# Nanobody substitutions against an Alistipes onderdonkii META domain-containing protein

Target sequence: MSSADAPAASRGTSLPLVGTQWYLREMGGKTREMLGADSAAFTLVLSDSANLVAGSGAGNRFFGEYRCDLNMLSIRVQGRTQMFCPRLDSEDRYLRMLDSVKSYCIHADTLRLYDCHDREFAVFIGR

Starting nanobody: QVQLQESGGGLVQAGGSLRLSCAASGHTSSDWLDGWFRQAPGKEREFVGAIDRSGSFTSYADSVKDRFTISRDNAKNTVYLEMNNLKPEDTAVYYCAAILLTTIGGVISPIFVYWGQGTQVTVSS

The predicted pose of the binder on its target:
Amino acid sequence: MSSADAPAASRGTSLPLVGTQWYLREMGGKTREMLGADSAAFTLVLSDSANLVAGSGAGNRFFGEYRCDLNMLSIRVQGRTQMFCPRLDSEDRYLRMLDSVKSYCIHADTLRLYDCHDREFAVFIGR
Amino acid sequence: QVQLQESGGGLVQAGGSLRLSCAASGHTSSDWLDGWFRQAPGKEREFVGAIDRSGSFTSYADSVKDRFTISRDNAKNTVYLEMNNLKPEDTAVYYCAAILLTTIGGVISPIFVYWGQGTQVTVSS
């Protein structure tokens, strides 16, 4: 009767960019574990309410704005909380990476981000 | 249920000042960011600035930095936007917003944004 409850991506369709909880798998050749954060760190959620993004870095929550059109994506990080964070260097890299996005693609549950030279520099898994 | 009501808009000459207020009701004991956005005719709504629940951390759009100040009075559950040295390009409807960033089971949930009805600010040259 009811269809599977898994994300639509497991059935041959891709997860939507907006509304999905994205979890960083790697950026700049480093896995999330090498960046030194727990499983809830380095996240990204885009909302169609005022084109806002939000998420977690290594220890701080952040918010910002995005614009997208077709495969084009830009993000501007506008602020974060100011809690002490032992991995502030990794958090700063993550937020700067988000500011550099120019395009994206999604295949199944995987989001890939590309810079202005069309080089892939980050991979997220959605759920 | 969150309800937001802006006030303090009006007509002012360039170089002048205005103070907007945003009274809130229905806030829960969740992590909130309070913000101001504006929308000029024919343009998309744009970010102006935000303030966290403690009042210690603020953020501003580059176009209003050093001219606008966000503050809050938690006893009155009110957020303010003090606008100084106003320019004609600041003309817009100003909206306050409550941005709820909550965590369920250690995971960040979708962003919820609650909007006020807006207040008109007109800056004459």

The site lies mostly on the target's β-strands. The nanobody's CDR3 lies across target Q21, Y23 and L52 to S56, while CDR1, CDR2 and the framework gather around target F63, with salt bridges to target R61 and R76. Numbering is sequential along each chain, without an antibody scheme.

All structures and binding effects here are computed, and none is measured. Each mutant is built on and compared with the current lead, initially the starting nanobody. Substituted residues always belong to the binder.

## L101→K and S109→N

In CDR3, L101 grazes target A54, R61 and F62, and S109 grazes target Q21. With these substitutions, the nanobody is predicted to bind far less strongly. No reliable pose emerges. Lysine may be repelled by target R61, though the two effects cannot be separated.

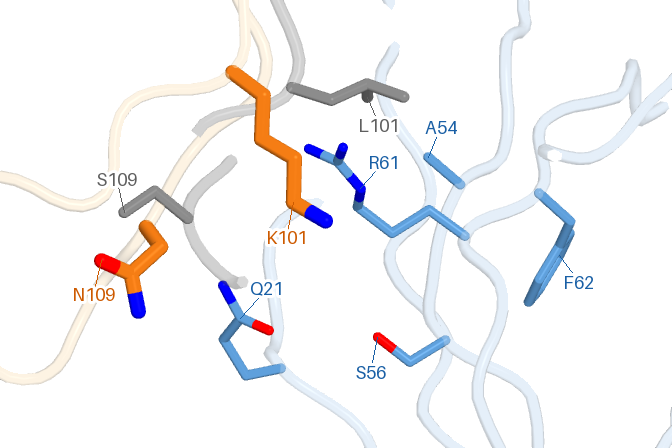
L101→K and S109→N laid onto the lead's pose near target Q21, A54 and R61, with old side chains gray, new ones orange and target residues blue. The close-ups each come from a single predicted structure, whose polar contacts are dashed; the text follows the consensus of the predictions, so the two can differ.

## S59→Q and I111→Y

S59 in CDR2 hydrogen-bonds to the backbone of target Q78, and I111 in CDR3 rests on target S47, L52, V53 and A54. The predicted verdict is a severely impaired binder. Its placement is uncertain, perhaps because both replacements outgrow closely fitted positions.

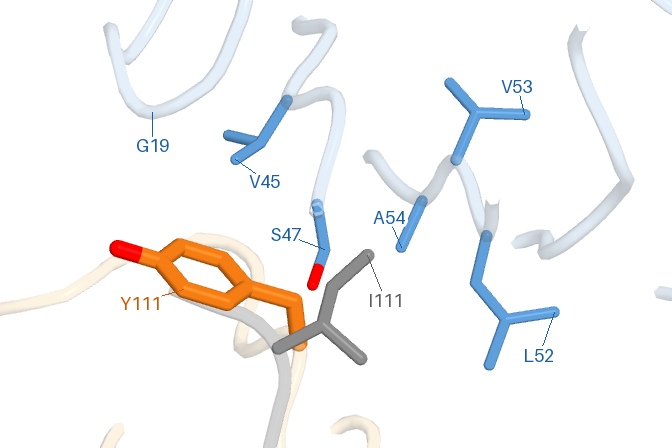
I111→Y beside target S47, L52, V53 and A54.

## F57→D and I108→L

F57 in CDR2 brushes target Q82. I108 in CDR3 sits against target G55, S56 and R61, its backbone hydrogen-bonded to target Q21. Per the model, this pair probably lowers affinity sharply. No dependable complex is found; losing the aromatic ring or isoleucine's β-branched shape could be responsible.

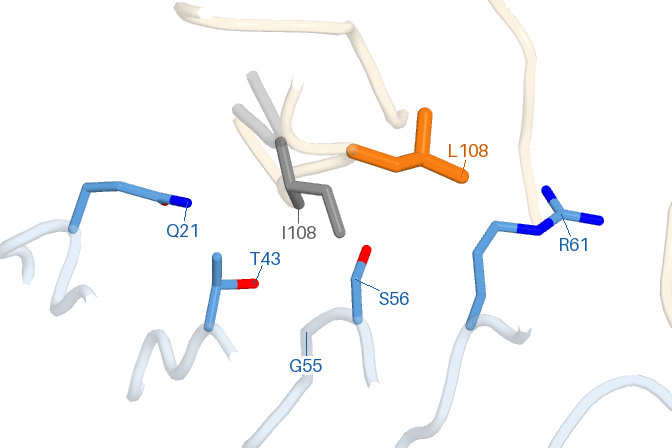
I108→L near target Q21, G55, S56 and R61.

## S59→Y and V107→A

S59 bonds to the target's Q78 backbone, and V107 in CDR3 leans on target Y23. This mutant is expected to bind about as strongly, so the lead stays. Y59 covers target F63, G79 and R80 and bonds to the R80 backbone. That may offset A107 losing steady contact and binder A50 leaving target F63.

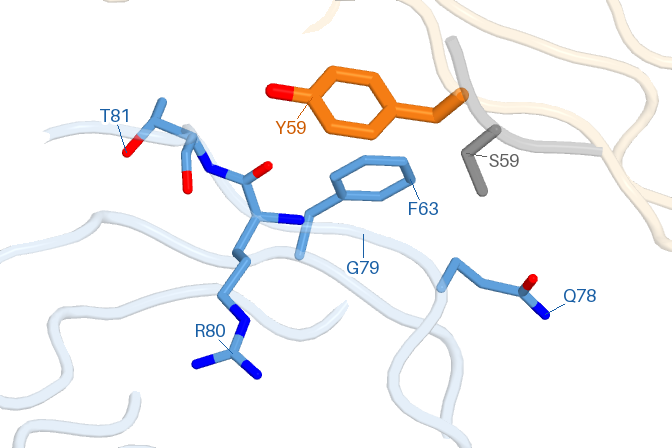
S59→Y among target F63, Q78, G79 and R80.

## D52→A and L100→D

Neither D52 in CDR2 nor L100 in CDR3 touches the target steadily. The computed verdict is an improved binder, which becomes the current lead. The new residues make no steady contact either, but binder F57 now meets target R80. The benefit may be indirect, through loop shape or charge.

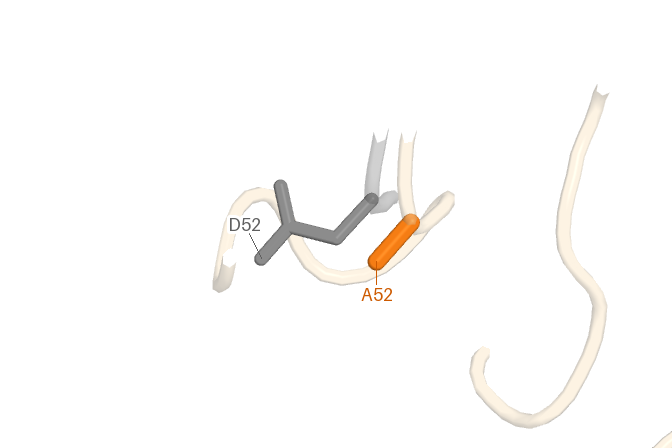
D52→A, with no target residue close enough to draw.

## V107→S and V113→H

In CDR3, V107 now contacts target Q21 and Y23, while V113 skims target S49 and L52. The model suggests a steep fall in affinity. It finds no convincing pose, possibly because polar side chains replace nonpolar cover at both positions.

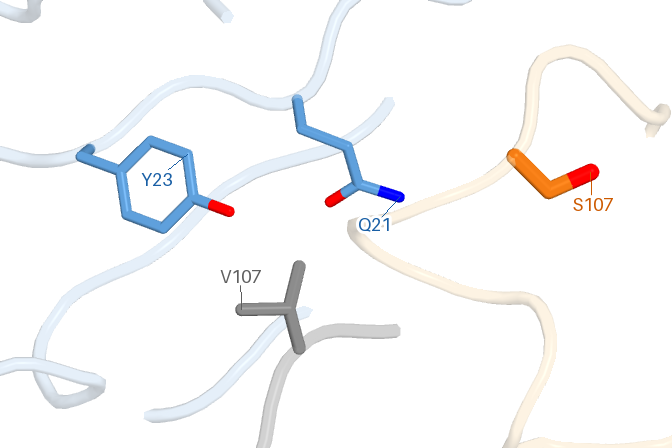
V107→S laid onto the lead's pose beside target Q21 and Y23.

## A50→I and G106→N

Binder A50 in CDR2 touches target F63, and G106 in CDR3 lightly meets target A40 and S56. Edited this way, the nanobody is predicted to bind less strongly. I50 still reaches target F63, while N106 holds no steady contact. Isoleucine may crowd the ring, or the loop may need glycine's flexibility.

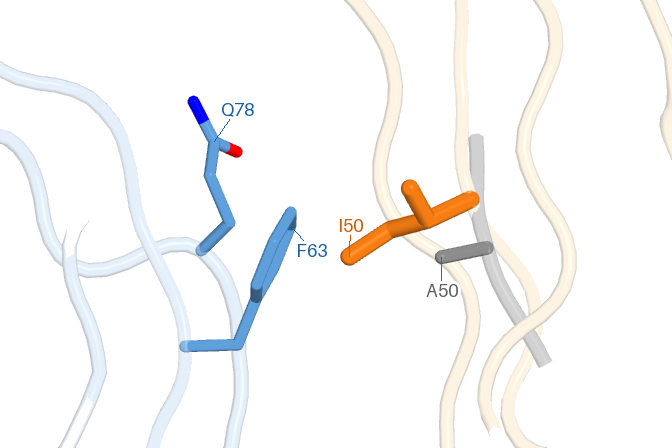
A50→I beside target F63 and Q78.

## S56→T and I108→V

Binder S56 in CDR2 touches target T81, and I108 lies on target A54 and G55. The prediction is a roughly equivalent binder, and the lead is unchanged. T56 contacts target Q82, adding a hydrogen bond through its own backbone, and V108 sits on target G55 and R61. Valine preserves β-branching, which may explain the tolerance.

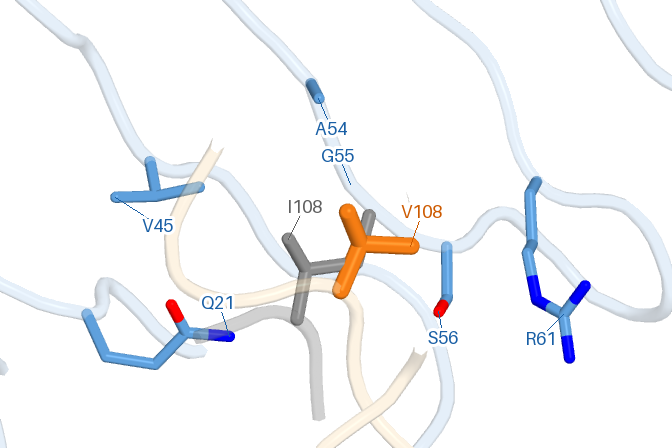
I108→V near target A54, G55 and R61.

## F57→W and S59→Y

F57 spans target F63, R80 and T81, next to the bond from S59 to the target's Q78 backbone. Per the model, the pair probably lowers affinity. W57 retains only target F63, and Y59 trades the hydrogen bond for packing on target F63, Q78 and G79. Two enlarged rings may compete for the same surface.

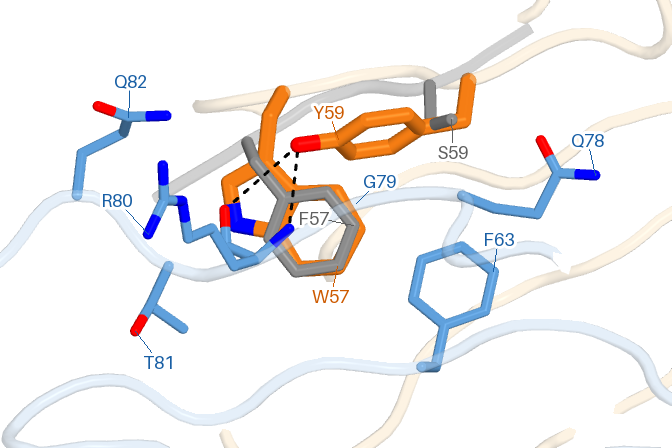
F57→W and S59→Y near target F63, Q78, G79 and R80.

## D31→E and F57→W

D31 in CDR1 lies against target R61 in a salt bridge, and F57 spans target F63, R80 and T81. This mutant should bind about equally well by prediction, and is not adopted. E31 keeps the salt bridge, and W57 again contacts only target F63. Tryptophan thus seems tolerable while position 59 remains serine.

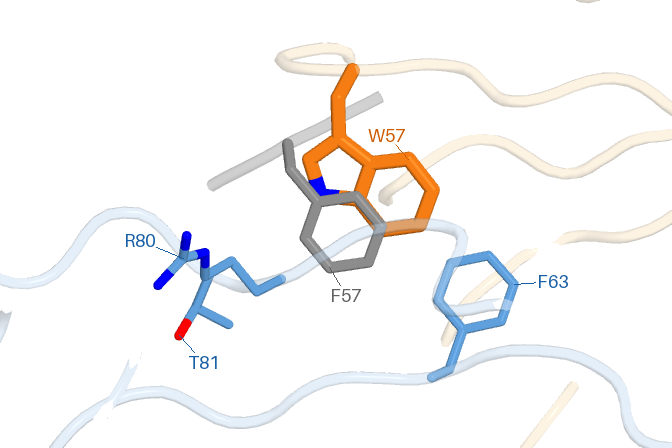
F57→W beside target F63, R80 and T81.

## S30→G and L33→N

In CDR1, S30 has no steady partner, while L33 presses on target F63. The modelled verdict is a greatly impaired binder. No pose is trustworthy. Asparagine is a poor partner for a phenyl ring, the likelier cause, although glycine could also loosen the loop.

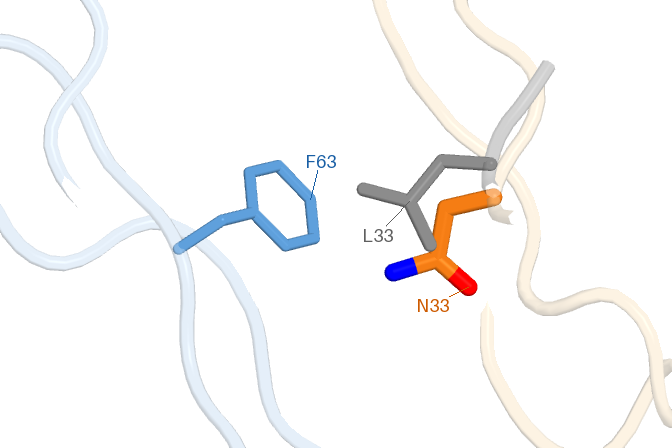
L33→N beside target F63.

## S109→Q and P110→G

S109 grazes target Q21 and V45, and its CDR3 neighbor P110 makes no steady contact. The model indicates higher affinity, and this mutant takes the lead. Q109 lies against target Q21 and bonds to it through the binder backbone. G110 contacts nothing steadily, but binder W32 reaches target F63 and the G106 backbone bonds to target R61. Removing proline's constraint may let the loop settle.

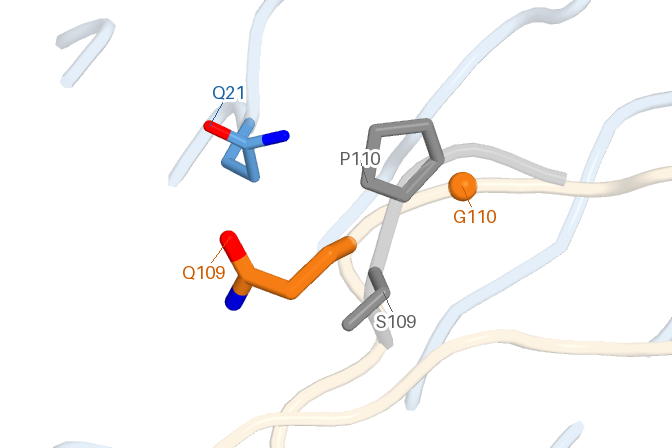
S109→Q and P110→G near target Q21.

## F57→Y and L101→D

F57 covers target F63, G79 and R80, while L101 brushes target A54 and R61. With both changed, binding is predicted to weaken. Y57 adds target T81, D101 forms a salt bridge with target R61, and V107 gains target Q21 and T43, but G106 loses its bond to R61. The added contacts do not explain the decline; the cost of stripping water from aspartate might.

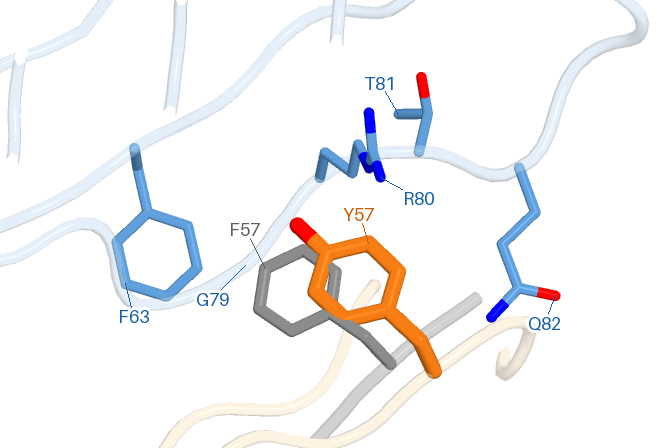
F57→Y near target F63, G79, R80 and T81.

## A50→I and I108→Y

Binder A50 touches target F63, and I108 rests on target A54, G55 and R61. The computed verdict is a much poorer binder. I50 keeps its contact, and Y108 lies on target G55 and R61 with its backbone bonded to target Q21, but W32 leaves target F63. Extra bulk at either position may disturb the fit.

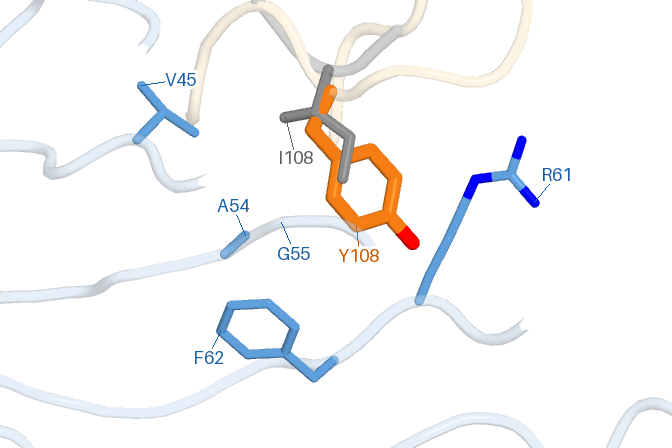
I108→Y near target A54, G55 and R61.

## Q109→S and F112→K

Q109 packs against target Q21 and bonds to it through the binder backbone, while F112 in CDR3 skims target S49. Per the model, these substitutions probably boost affinity, and both are carried forward. S109 still touches target Q21, K112 has no steady partner, and the recent W32 and G106 contacts disappear. Contacts do not explain the gain, though lysine may suit an exposed position better than phenylalanine.

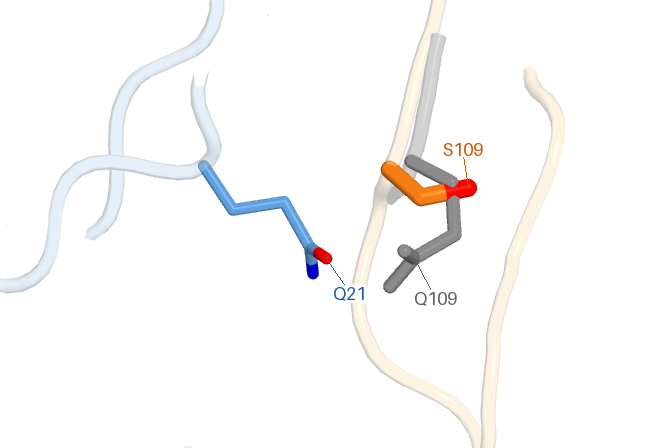
Q109→S beside target Q21.

## S59→I and I99→V

S59 now nestles against target Q78, bonding to both its backbone and side chain, and I99 in CDR3 touches target L52. This mutant is expected to bind less strongly. V99 keeps its partner, and I59 contacts target F63, Q78 and G79 without hydrogen bonds. Binder A50 and F57 leave target F63, and framework F37 leaves target A50, suggesting that isoleucine displaces its neighbors.

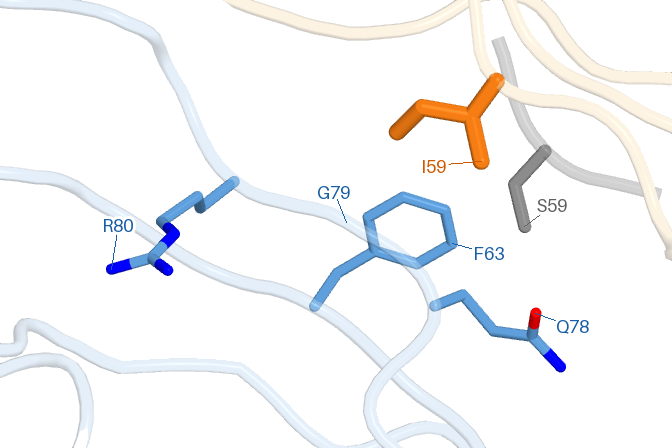
S59→I among target F63, Q78 and G79.

## F57→Y and S59→D

F57 covers target F63, G79 and R80, and S59 bonds to target Q78. The prediction is a badly impaired binder. Y57 shifts to target R80 and T81, and D59 touches Q78 without bonding. Binder F37 and S109 also lose target A50 and Q21, respectively. Unlike serine, aspartate cannot donate a side-chain hydrogen bond, which may contribute.

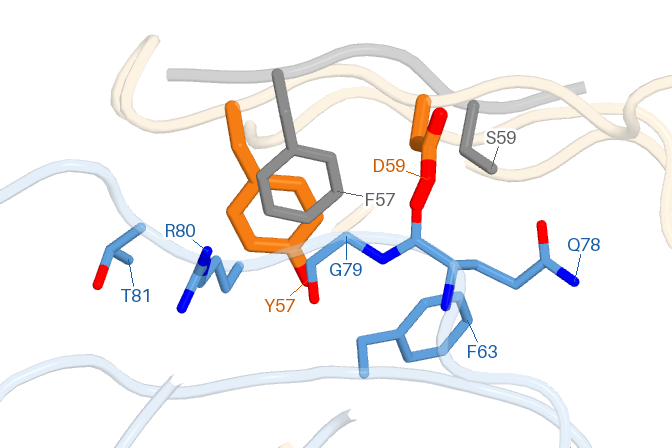
F57→Y and S59→D near target F63, Q78, R80 and T81.

## V107→A and G110→K

V107 contacts target Y23 and A40, and G110 grazes target V45. The model points to lower affinity. A107 keeps both partners, while K110 finds no steady one. Since V107→A appeared earlier in a neutral pair, losing glycine's flexibility is a plausible but unisolated cause.

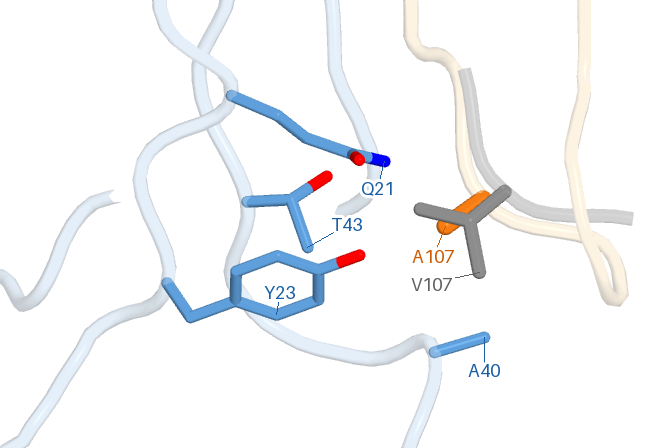
V107→A near target Y23 and A40.

## The resulting design

The best design is the Q109→S and F112→K mutant: QVQLQESGGGLVQAGGSLRLSCAASGHTSSDWLDGWFRQAPGKEREFVGAIARSGSFTSYADSVKDRFTISRDNAKNTVYLEMNNLKPEDTAVYYCAAIDLTTIGGVISGIKVYWGQGTQVTVSS

It carries D52→A, L100→D, P110→G and F112→K, with position 109 back at serine. It is predicted to bind far better than the start, with a confidently modelled interface, although none of these four residues steadily touches the target.

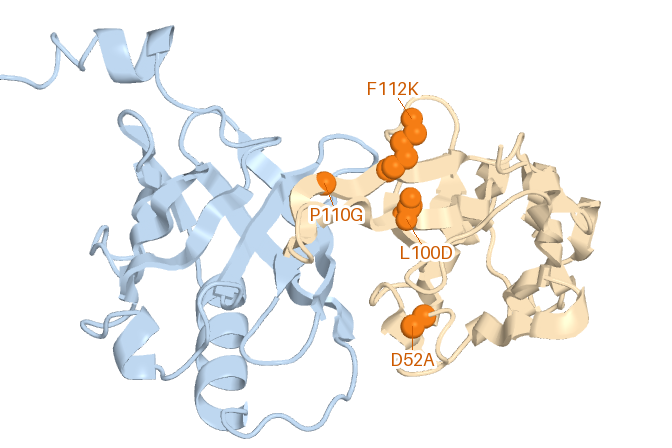
The final complex, with the target pale blue, the binder pale orange and side chains that differ from the start as orange spheres.

## What this target wants

The predictions favor nonpolar cover for target F63, supplied by binder L33, F47, a small A50 and an aromatic F57. Serine at binder 59 suits target Q78, and acidic residues at 31 and 62 pair with target R61 and R76.

In CDR3, they favor compact aliphatic side chains: I99 and I111 around target L52, V107 on target Y23, and a β-branched residue at 108 over target G55. Binder F37, V113 and W115 cover the target's S49–A50 loop. Away from direct contact, the favored combination is alanine at 52, glycine at 110 and charges at 100 and 112.

The predictions argue against added bulk at binder 50, 108 and 111, charge at 57, 59 and 101, and polar replacements at 33, 107 and 113. Because every substitution came in a pair, these preferences remain inferences.